Engineer: A tryptophan on a strand, with aromatic and leucine side chains nearby, marks this site on the ribosomal silencing factor RsfS from Thermotogota. The binder is a nanobody, numbered sequentially along its chain.

The target: MDGNIREIVKILYDKEAADIVLLDVSEVSNLTSYFVIATANSDPHMEALRDGILDFLEKHNVPVIYYDKGKGYDWMVIDCGYFIVHIFSNRGREFYALEDLWLNAKRYDVEEIISL

The starting binder: QVQLQESGGGLVQAGGSLRLSCAASGSLDGVIAMGWYRQAPGKEREFVAGINKRDITIYADSVKGRFTISRDNAKNTVYLQMNSLKPEDTAVYYCAVLKYSRDSTGRNVHGDYNYWGQGTQVTVSS

Predicted structure:
């Protein structure tokens, strides 16, 4: 497992994001290799998660292809090429149900990633 | 590629009802949701209603309680039942699909519907 992805999961965990999931889609998708998926409980929380991840990426020179800069998203994205971070509101997590598109992907829960 | 064909638009008096239909065809793998948008003259296109594969629905505040979105999974068709129509509902109604994709700039779909029909006119007379 990539160290950058592990640290991003730890940032999400430490900032109390809900339902943190890592999907390895490398064998079932040609779009990317990993999805990091989490739920924020408010707009300020979602912005704090995004900004914390962006700060980490900048400090460690991880390229960012695209990220959502605005406010009020139900589905926010940070695209780093070989992995993509998806942050949902509660409503967005339920409606978009992104995991359902890749039920065959290898899934890791936060405990598996950070070895609590 | 996803193709969308709307039908059911027309002229109706205020207080009346219409039912719009949208048939989807083509490559439907990766579809997250289907929905309806509308655009009145001189205004930006606005979200009306959406439905996912689990039949969870969302509505714009302006149509809640009057409009109902539904789908027929076997026919890949989504419907918009529009009741208690008002002159303010006059618009071109577009069927839209949200399919997960990563566009040519690396940007993901993030709630922005990315396949669109040609639209059907709904006119509500006072």

Analyst: That tryptophan is target W75, touched by binder I32, Y100 and H110, while the binder's CDR2 loop lies against target E94 and F95. Every structure and outcome here comes from computation, not measurement. Each variant is compared with the template, the best design so far.

Engineer: Do N52→V and I56→Y hurt binding?

Analyst: Yes, predicted binding suffers badly. In CDR2, binder N52 hydrogen-bonds to the backbone of target F95, and binder I56 rests against target E94. Valine's side chain cannot make that bond, and tyrosine needs more room. Either could matter, but the variant has no reliable pose to inspect.

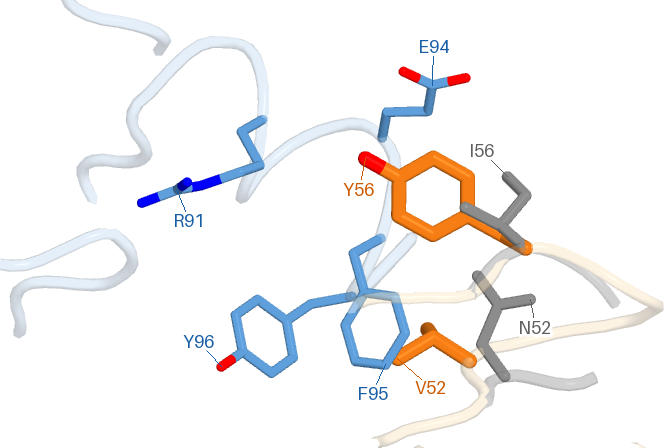
N52→V and I56→Y laid onto the template's pose near target E94 and F95, with old side chains gray, new ones orange and target residues blue. Each close-up shows one of several predicted models, with close polar atoms joined by dashes; the discussion ignores those that don't recur across predictions.

Engineer: How does A33→V with T57→A stack up against the template?

Analyst: Ahead of it in predicted binding, so both replacements carry forward. In CDR1, binder A33 touches target F95, and the larger valine reaches target Y96 too. Binder R107 also gains a hydrogen bond to target Y66. Position 57 makes no steady contact either way, so fuller packing by valine is the likelier cause, though it is not isolated.

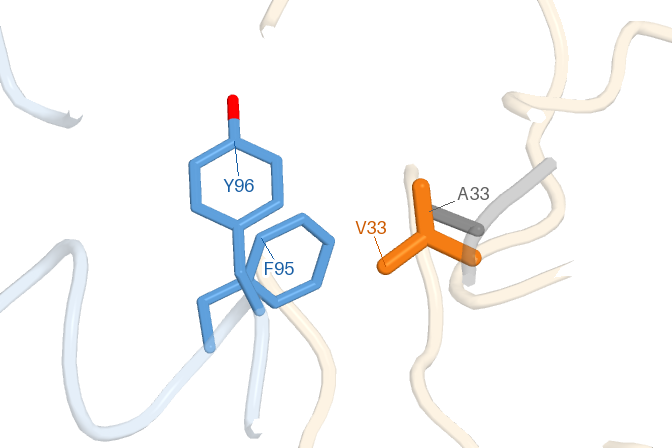
A33→V beside target F95 and Y96.

Engineer: Do G30→N, I51→V, Y100→V and G111→P make a better or a worse binder?

Analyst: A far worse one, by prediction. Binder Y100, in CDR3, fills a pocket of target L31, F35, W75, H86, L98 and W102, whereas valine reaches only target L98 and L101. Positions 30 and 51 remain marginal, and the proline gains packing against target W75 and Y96. The emptied pocket probably outweighs that gain.

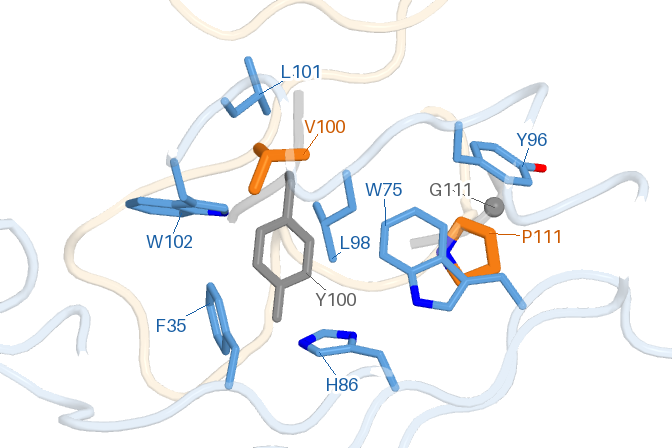
Y100→V and G111→P among target F35, W75, H86, Y96 and W102.

Engineer: Do G30→T, V31→A, S101→F and H110→Y hurt binding?

Analyst: Yes, the prediction is far worse, with no dependable placement on the target. In the template, binder H110 hydrogen-bonds to target D68 and lies against target W75 and V77, while the other replaced residues only graze the surface. Larger rings might crowd CDR3, but that is conjecture.

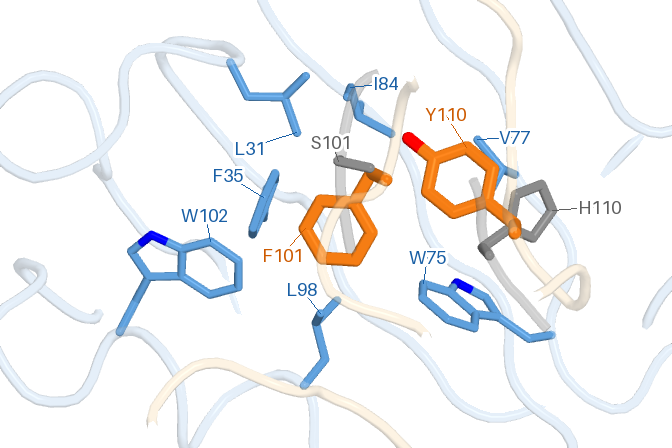
H110→Y and S101→F near target L31, F35, W75 and V77.

Engineer: How does I32→V with Y100→P compare with the template?

Analyst: Far behind in the prediction, and without a trustworthy pose. Binder I32 touches target W75, Y96 and L101, and valine shortens its reach. Proline removes the pocket-filling ring and constrains the CDR3 backbone, so both loops plausibly lose hydrophobic contact.

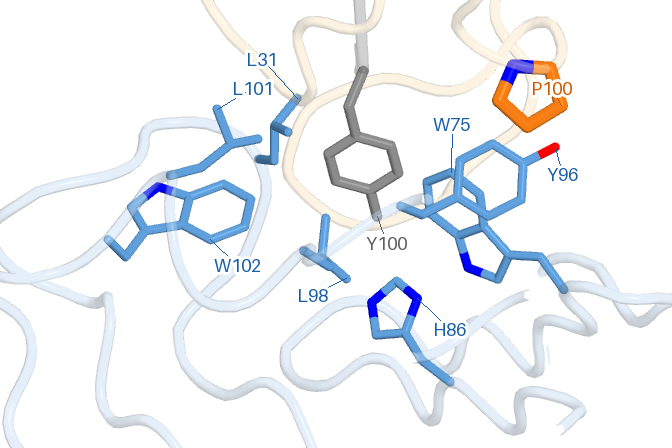
Y100→P overlaid on the template's pose near target L31, W75, H86 and W102.

Engineer: Is the binder better or worse with G30→L, G50→W and N52→Y?

Analyst: Much worse, as modelled, and its position becomes uncertain. Binder G50 just brushes target F95, and binder N52 hydrogen-bonds to the backbone of target E94 and F95. Large aromatics probably fit poorly in so close an approach, and the asparagine's amide is gone.

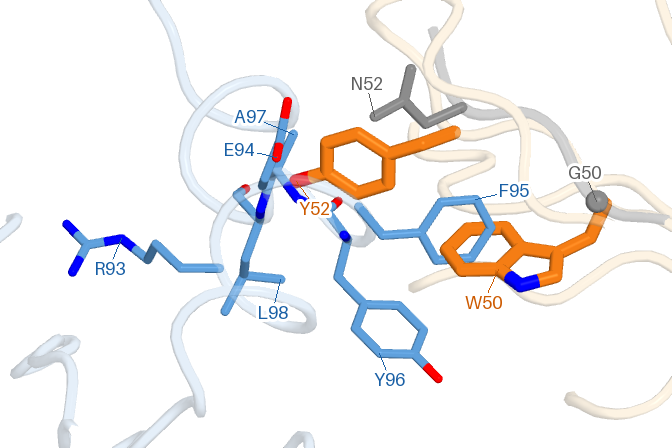
N52→Y and G50→W laid onto the template's pose beside target E94, F95 and Y96.

Engineer: Does combining I32→V, R54→I, Y100→N and R107→Q hurt binding?

Analyst: Yes, computed binding falls sharply, and no clear pose emerges. Isoleucine cannot keep binder R54's salt bridge to target D100, and asparagine is small and polar for the tyrosine's pocket. Binder R107's bond to target Y66 is also at risk, so no single replacement takes the blame.

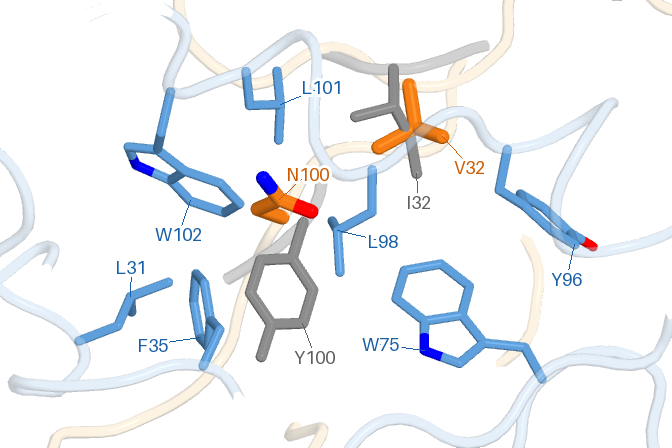
Y100→N and I32→V superimposed on the template's pose near target F35, W75, Y96 and L101.

Engineer: Where do G50→V, N52→R and L98→G stand against the template?

Analyst: Far behind on predicted binding, with no settled pose. Glycine removes the side chain that binder L98 rests on target Y96. Valine and arginine add bulk beside target F95, where the short asparagine bonds to the backbone. Together they may leave one spot hollow and another crowded.

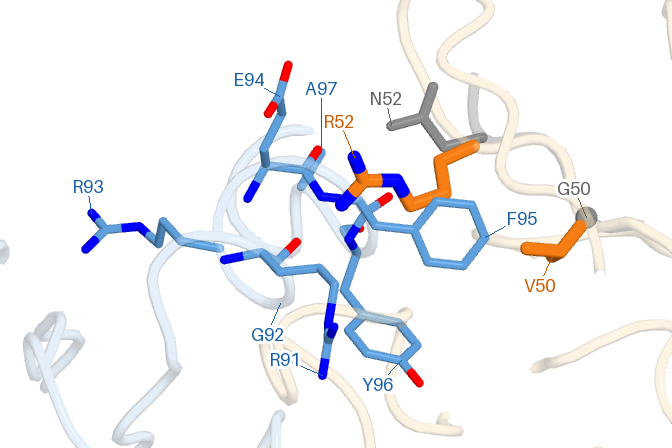
N52→R and G50→V laid onto the template's pose by target E94, F95 and Y96.

Engineer: Do N108→T, H110→Y and G111→A give a better or a worse binder?

Analyst: A much worse one is predicted. Binder N108 touches target V77 and hydrogen-bonds to target D79, while threonine only skims target D79 and I84. Binder R107 also loses its bond to target Y66. Tyrosine keeps the histidine's contacts and alanine stays marginal, so the lost hydrogen bonds are the more visible suspects.

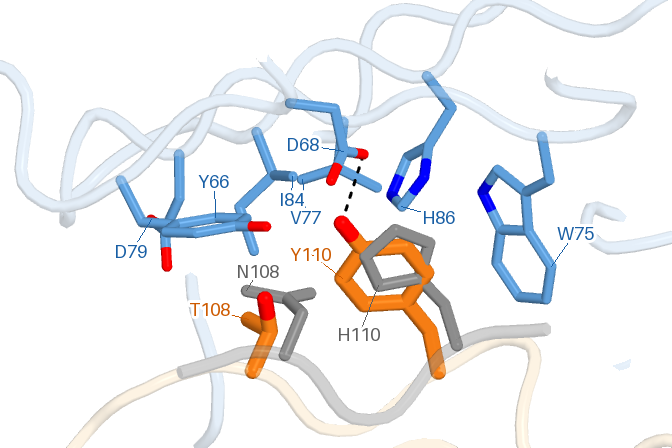
H110→Y and N108→T near target D68, W75, V77 and D79.

Engineer: Do G30→I and Y113→P hurt binding?

Analyst: Yes, expected binding is weaker. Isoleucine gains contact with target W102, but proline gives up a light touch on target F95, and binder N52 and I56 lose hold of target E94. Proline may disturb the base of CDR3, though the two effects cannot be separated.

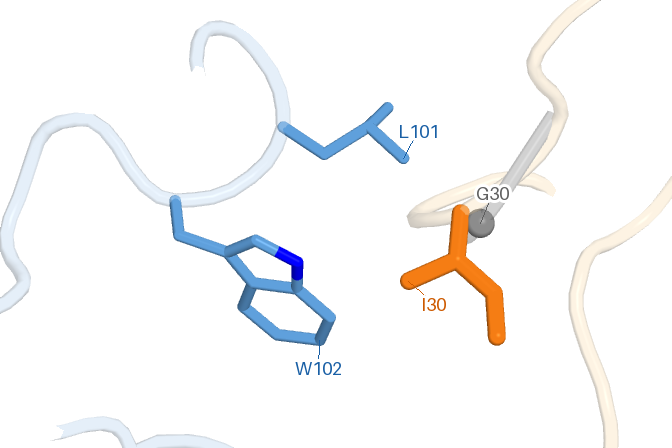
G30→I beside target L101 and W102.

Engineer: How does V33→A with Y100→F stack up?

Analyst: Far behind the template, as computed. Alanine loses the packing against target F95 and Y96, and CDR2 again lets go of target E94. Phenylalanine stays in the pocket and reaches target I84, but leaves target L98 and W102. The tyrosine's hydroxyl may matter, although the smaller residue at 33 clouds that inference.

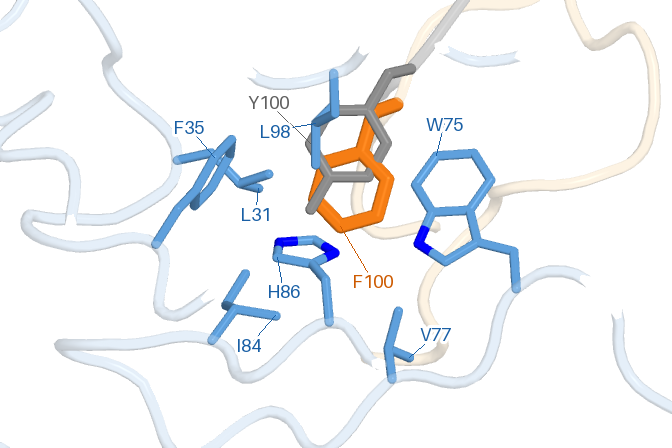
Y100→F among target L31, F35, W75, I84 and H86.

Engineer: Better or worse with N52→E, I56→E, I58→R and Y100→T?

Analyst: Far worse by prediction, with no credible pose. Binder N52 and I56 both contact target E94, so glutamates there could be repelled. Arginine puts charge where binder I58 meets target F95, and threonine is probably too small for the tyrosine's pocket.

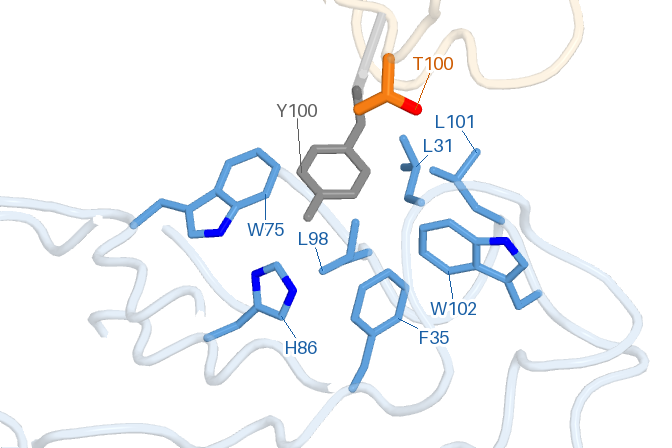
Y100→T overlaid on the template's pose near target F35, W75, H86 and W102.

Engineer: Do G30→D, I58→Q, T105→R and G111→S hurt binding?

Analyst: No, they are predicted to help, and this variant becomes the template. Glutamine keeps the contact with target F95. Binder R105 lies against target Y66, where threonine has no steady contact, while binder R107 leaves that ring. Binder Y100 adds target L101, and binder R102 bonds to the backbone of target G81. Positions 30 and 111 contribute little direct contact, so better seating of CDR3 may explain the gain.

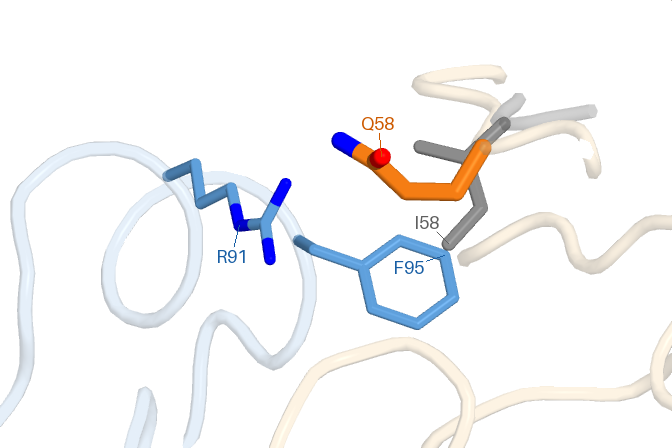
I58→Q beside target R91 and F95.

Engineer: How do D30→L, V33→P, I56→V and Q58→V compare with that template?

Analyst: Far behind in modelled binding, and the pose moves. Leucine gains target L101 and W102, but proline loses target Y96 and binder V56 hardly reaches target E94. Hydrogen bonds from CDR3 to target G81 and D68 also vanish. Proline's constrained backbone might be what unseats the binder.

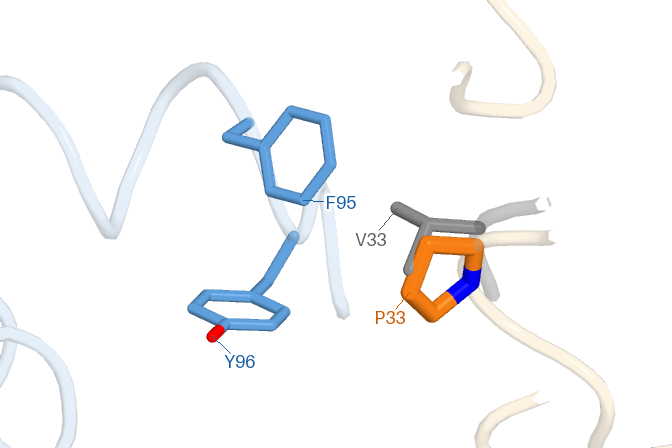
V33→P next to target F95 and Y96.

Engineer: Do G50→S, Y100→L, R102→Y and R105→G make the binder better or worse?

Analyst: Much worse, the prediction says, again with a displaced pose. Leucine keeps part of the pocket but misses target H86, L98 and L101. Tyrosine loses binder R102's salt bridge to target D79 and its bonds to the backbone of target L31 and G81, and glycine abandons target Y66. Hydrophobic contact alone seems a poor substitute here.

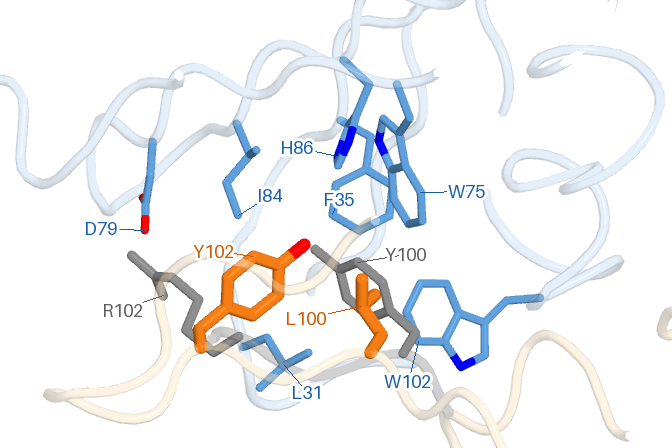
Y100→L and R102→Y among target L31, W75, D79, I84 and H86.

Engineer: Do N52→H, R54→G, L98→F and V109→T hurt binding?

Analyst: Yes, severely in the prediction, leaving the pose unresolved. They remove the amide that bonds to the target backbone and the charge that pairs with target D100. They also enlarge a side chain against target Y96 and add polarity where binder V109 meets target D74, R91 and F95. Any of these could contribute.

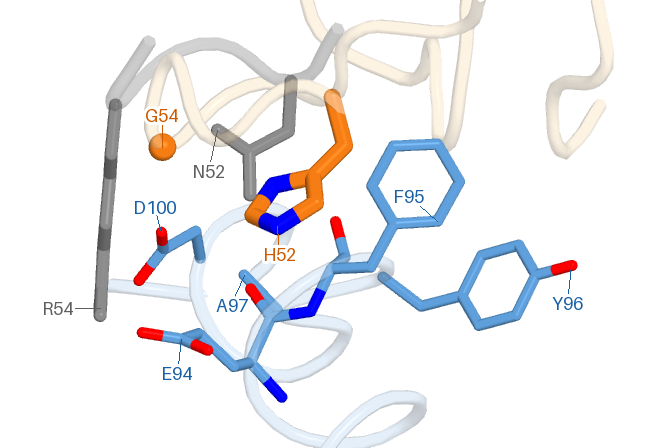
N52→H and R54→G laid onto the template's pose near target E94, F95 and D100.

Engineer: How do D30→L, D103→E and S104→I stack up against the template?

Analyst: Ahead of it in predicted binding, and all are kept. Leucine reaches target W102, where aspartate only grazes target L101. Isoleucine meets target W75, where serine makes no steady contact, and position 103 stays uninvolved. Covering the tryptophans plausibly outweighs losses such as binder V33's contact with target Y96. Leucine at 30 also appears in losing variants, so it is no guarantee alone.

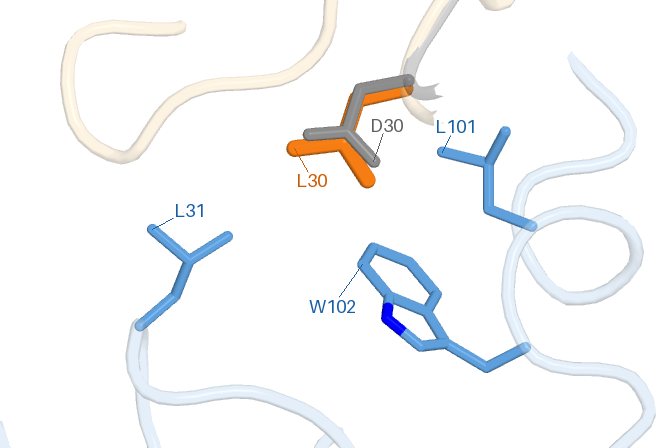
D30→L near target L31, L101 and W102.

Engineer: Which design is best overall?

Analyst: That one, which has a confident modelled interface and is predicted to bind far better than the start. It carries G30→L, A33→V, T57→A, I58→Q, D103→E, S104→I, T105→R and G111→S.

Its sequence: QVQLQESGGGLVQAGGSLRLSCAASGSLDLVIVMGWYRQAPGKEREFVAGINKRDIAQYADSVKGRFTISRDNAKNTVYLQMNSLKPEDTAVYYCAVLKYSREIRGRNVHSDYNYWGQGTQVTVSS

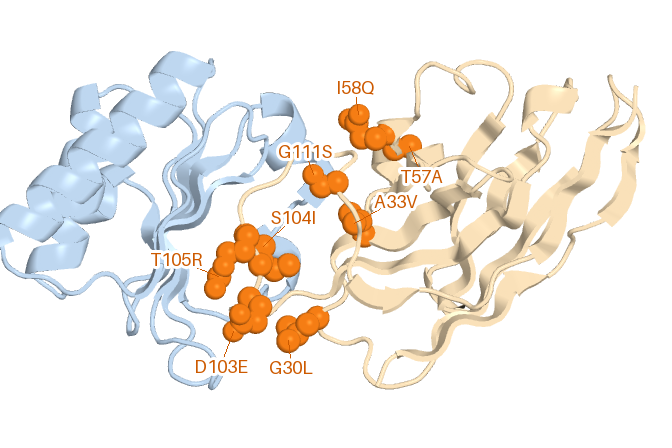
The whole final complex, with the target pale blue, the binder pale orange and side chains that differ from the start as orange spheres.

Engineer: What does this target want from a binder?

Analyst: The predictions favor hydrophobic cover for its aromatic residues, edged with well-placed polar contacts. Binder Y100 fills the pocket and, in the best design, hydrogen-bonds to target H86. A compact amide at binder 52 holds the backbone of target E94 and F95, while binder R54 and R102 pair with target D100 and D79 respectively. The backbone of binder 106 to 109 bonds to target D68, D74, W75 and Y96.

Around these, the predictions favor aliphatic side chains at binder 30, 32, 33, 98 and 104, against target W102, W75, F95 and Y96, and a long side chain at binder 105 to reach target Y66. They argue against crowding CDR2, placing acids beside target E94, and introducing prolines into these loops. Every variant replacing binder N52 or Y100 fares far worse, but the replacements always come in groups, so each single-position preference remains an inference.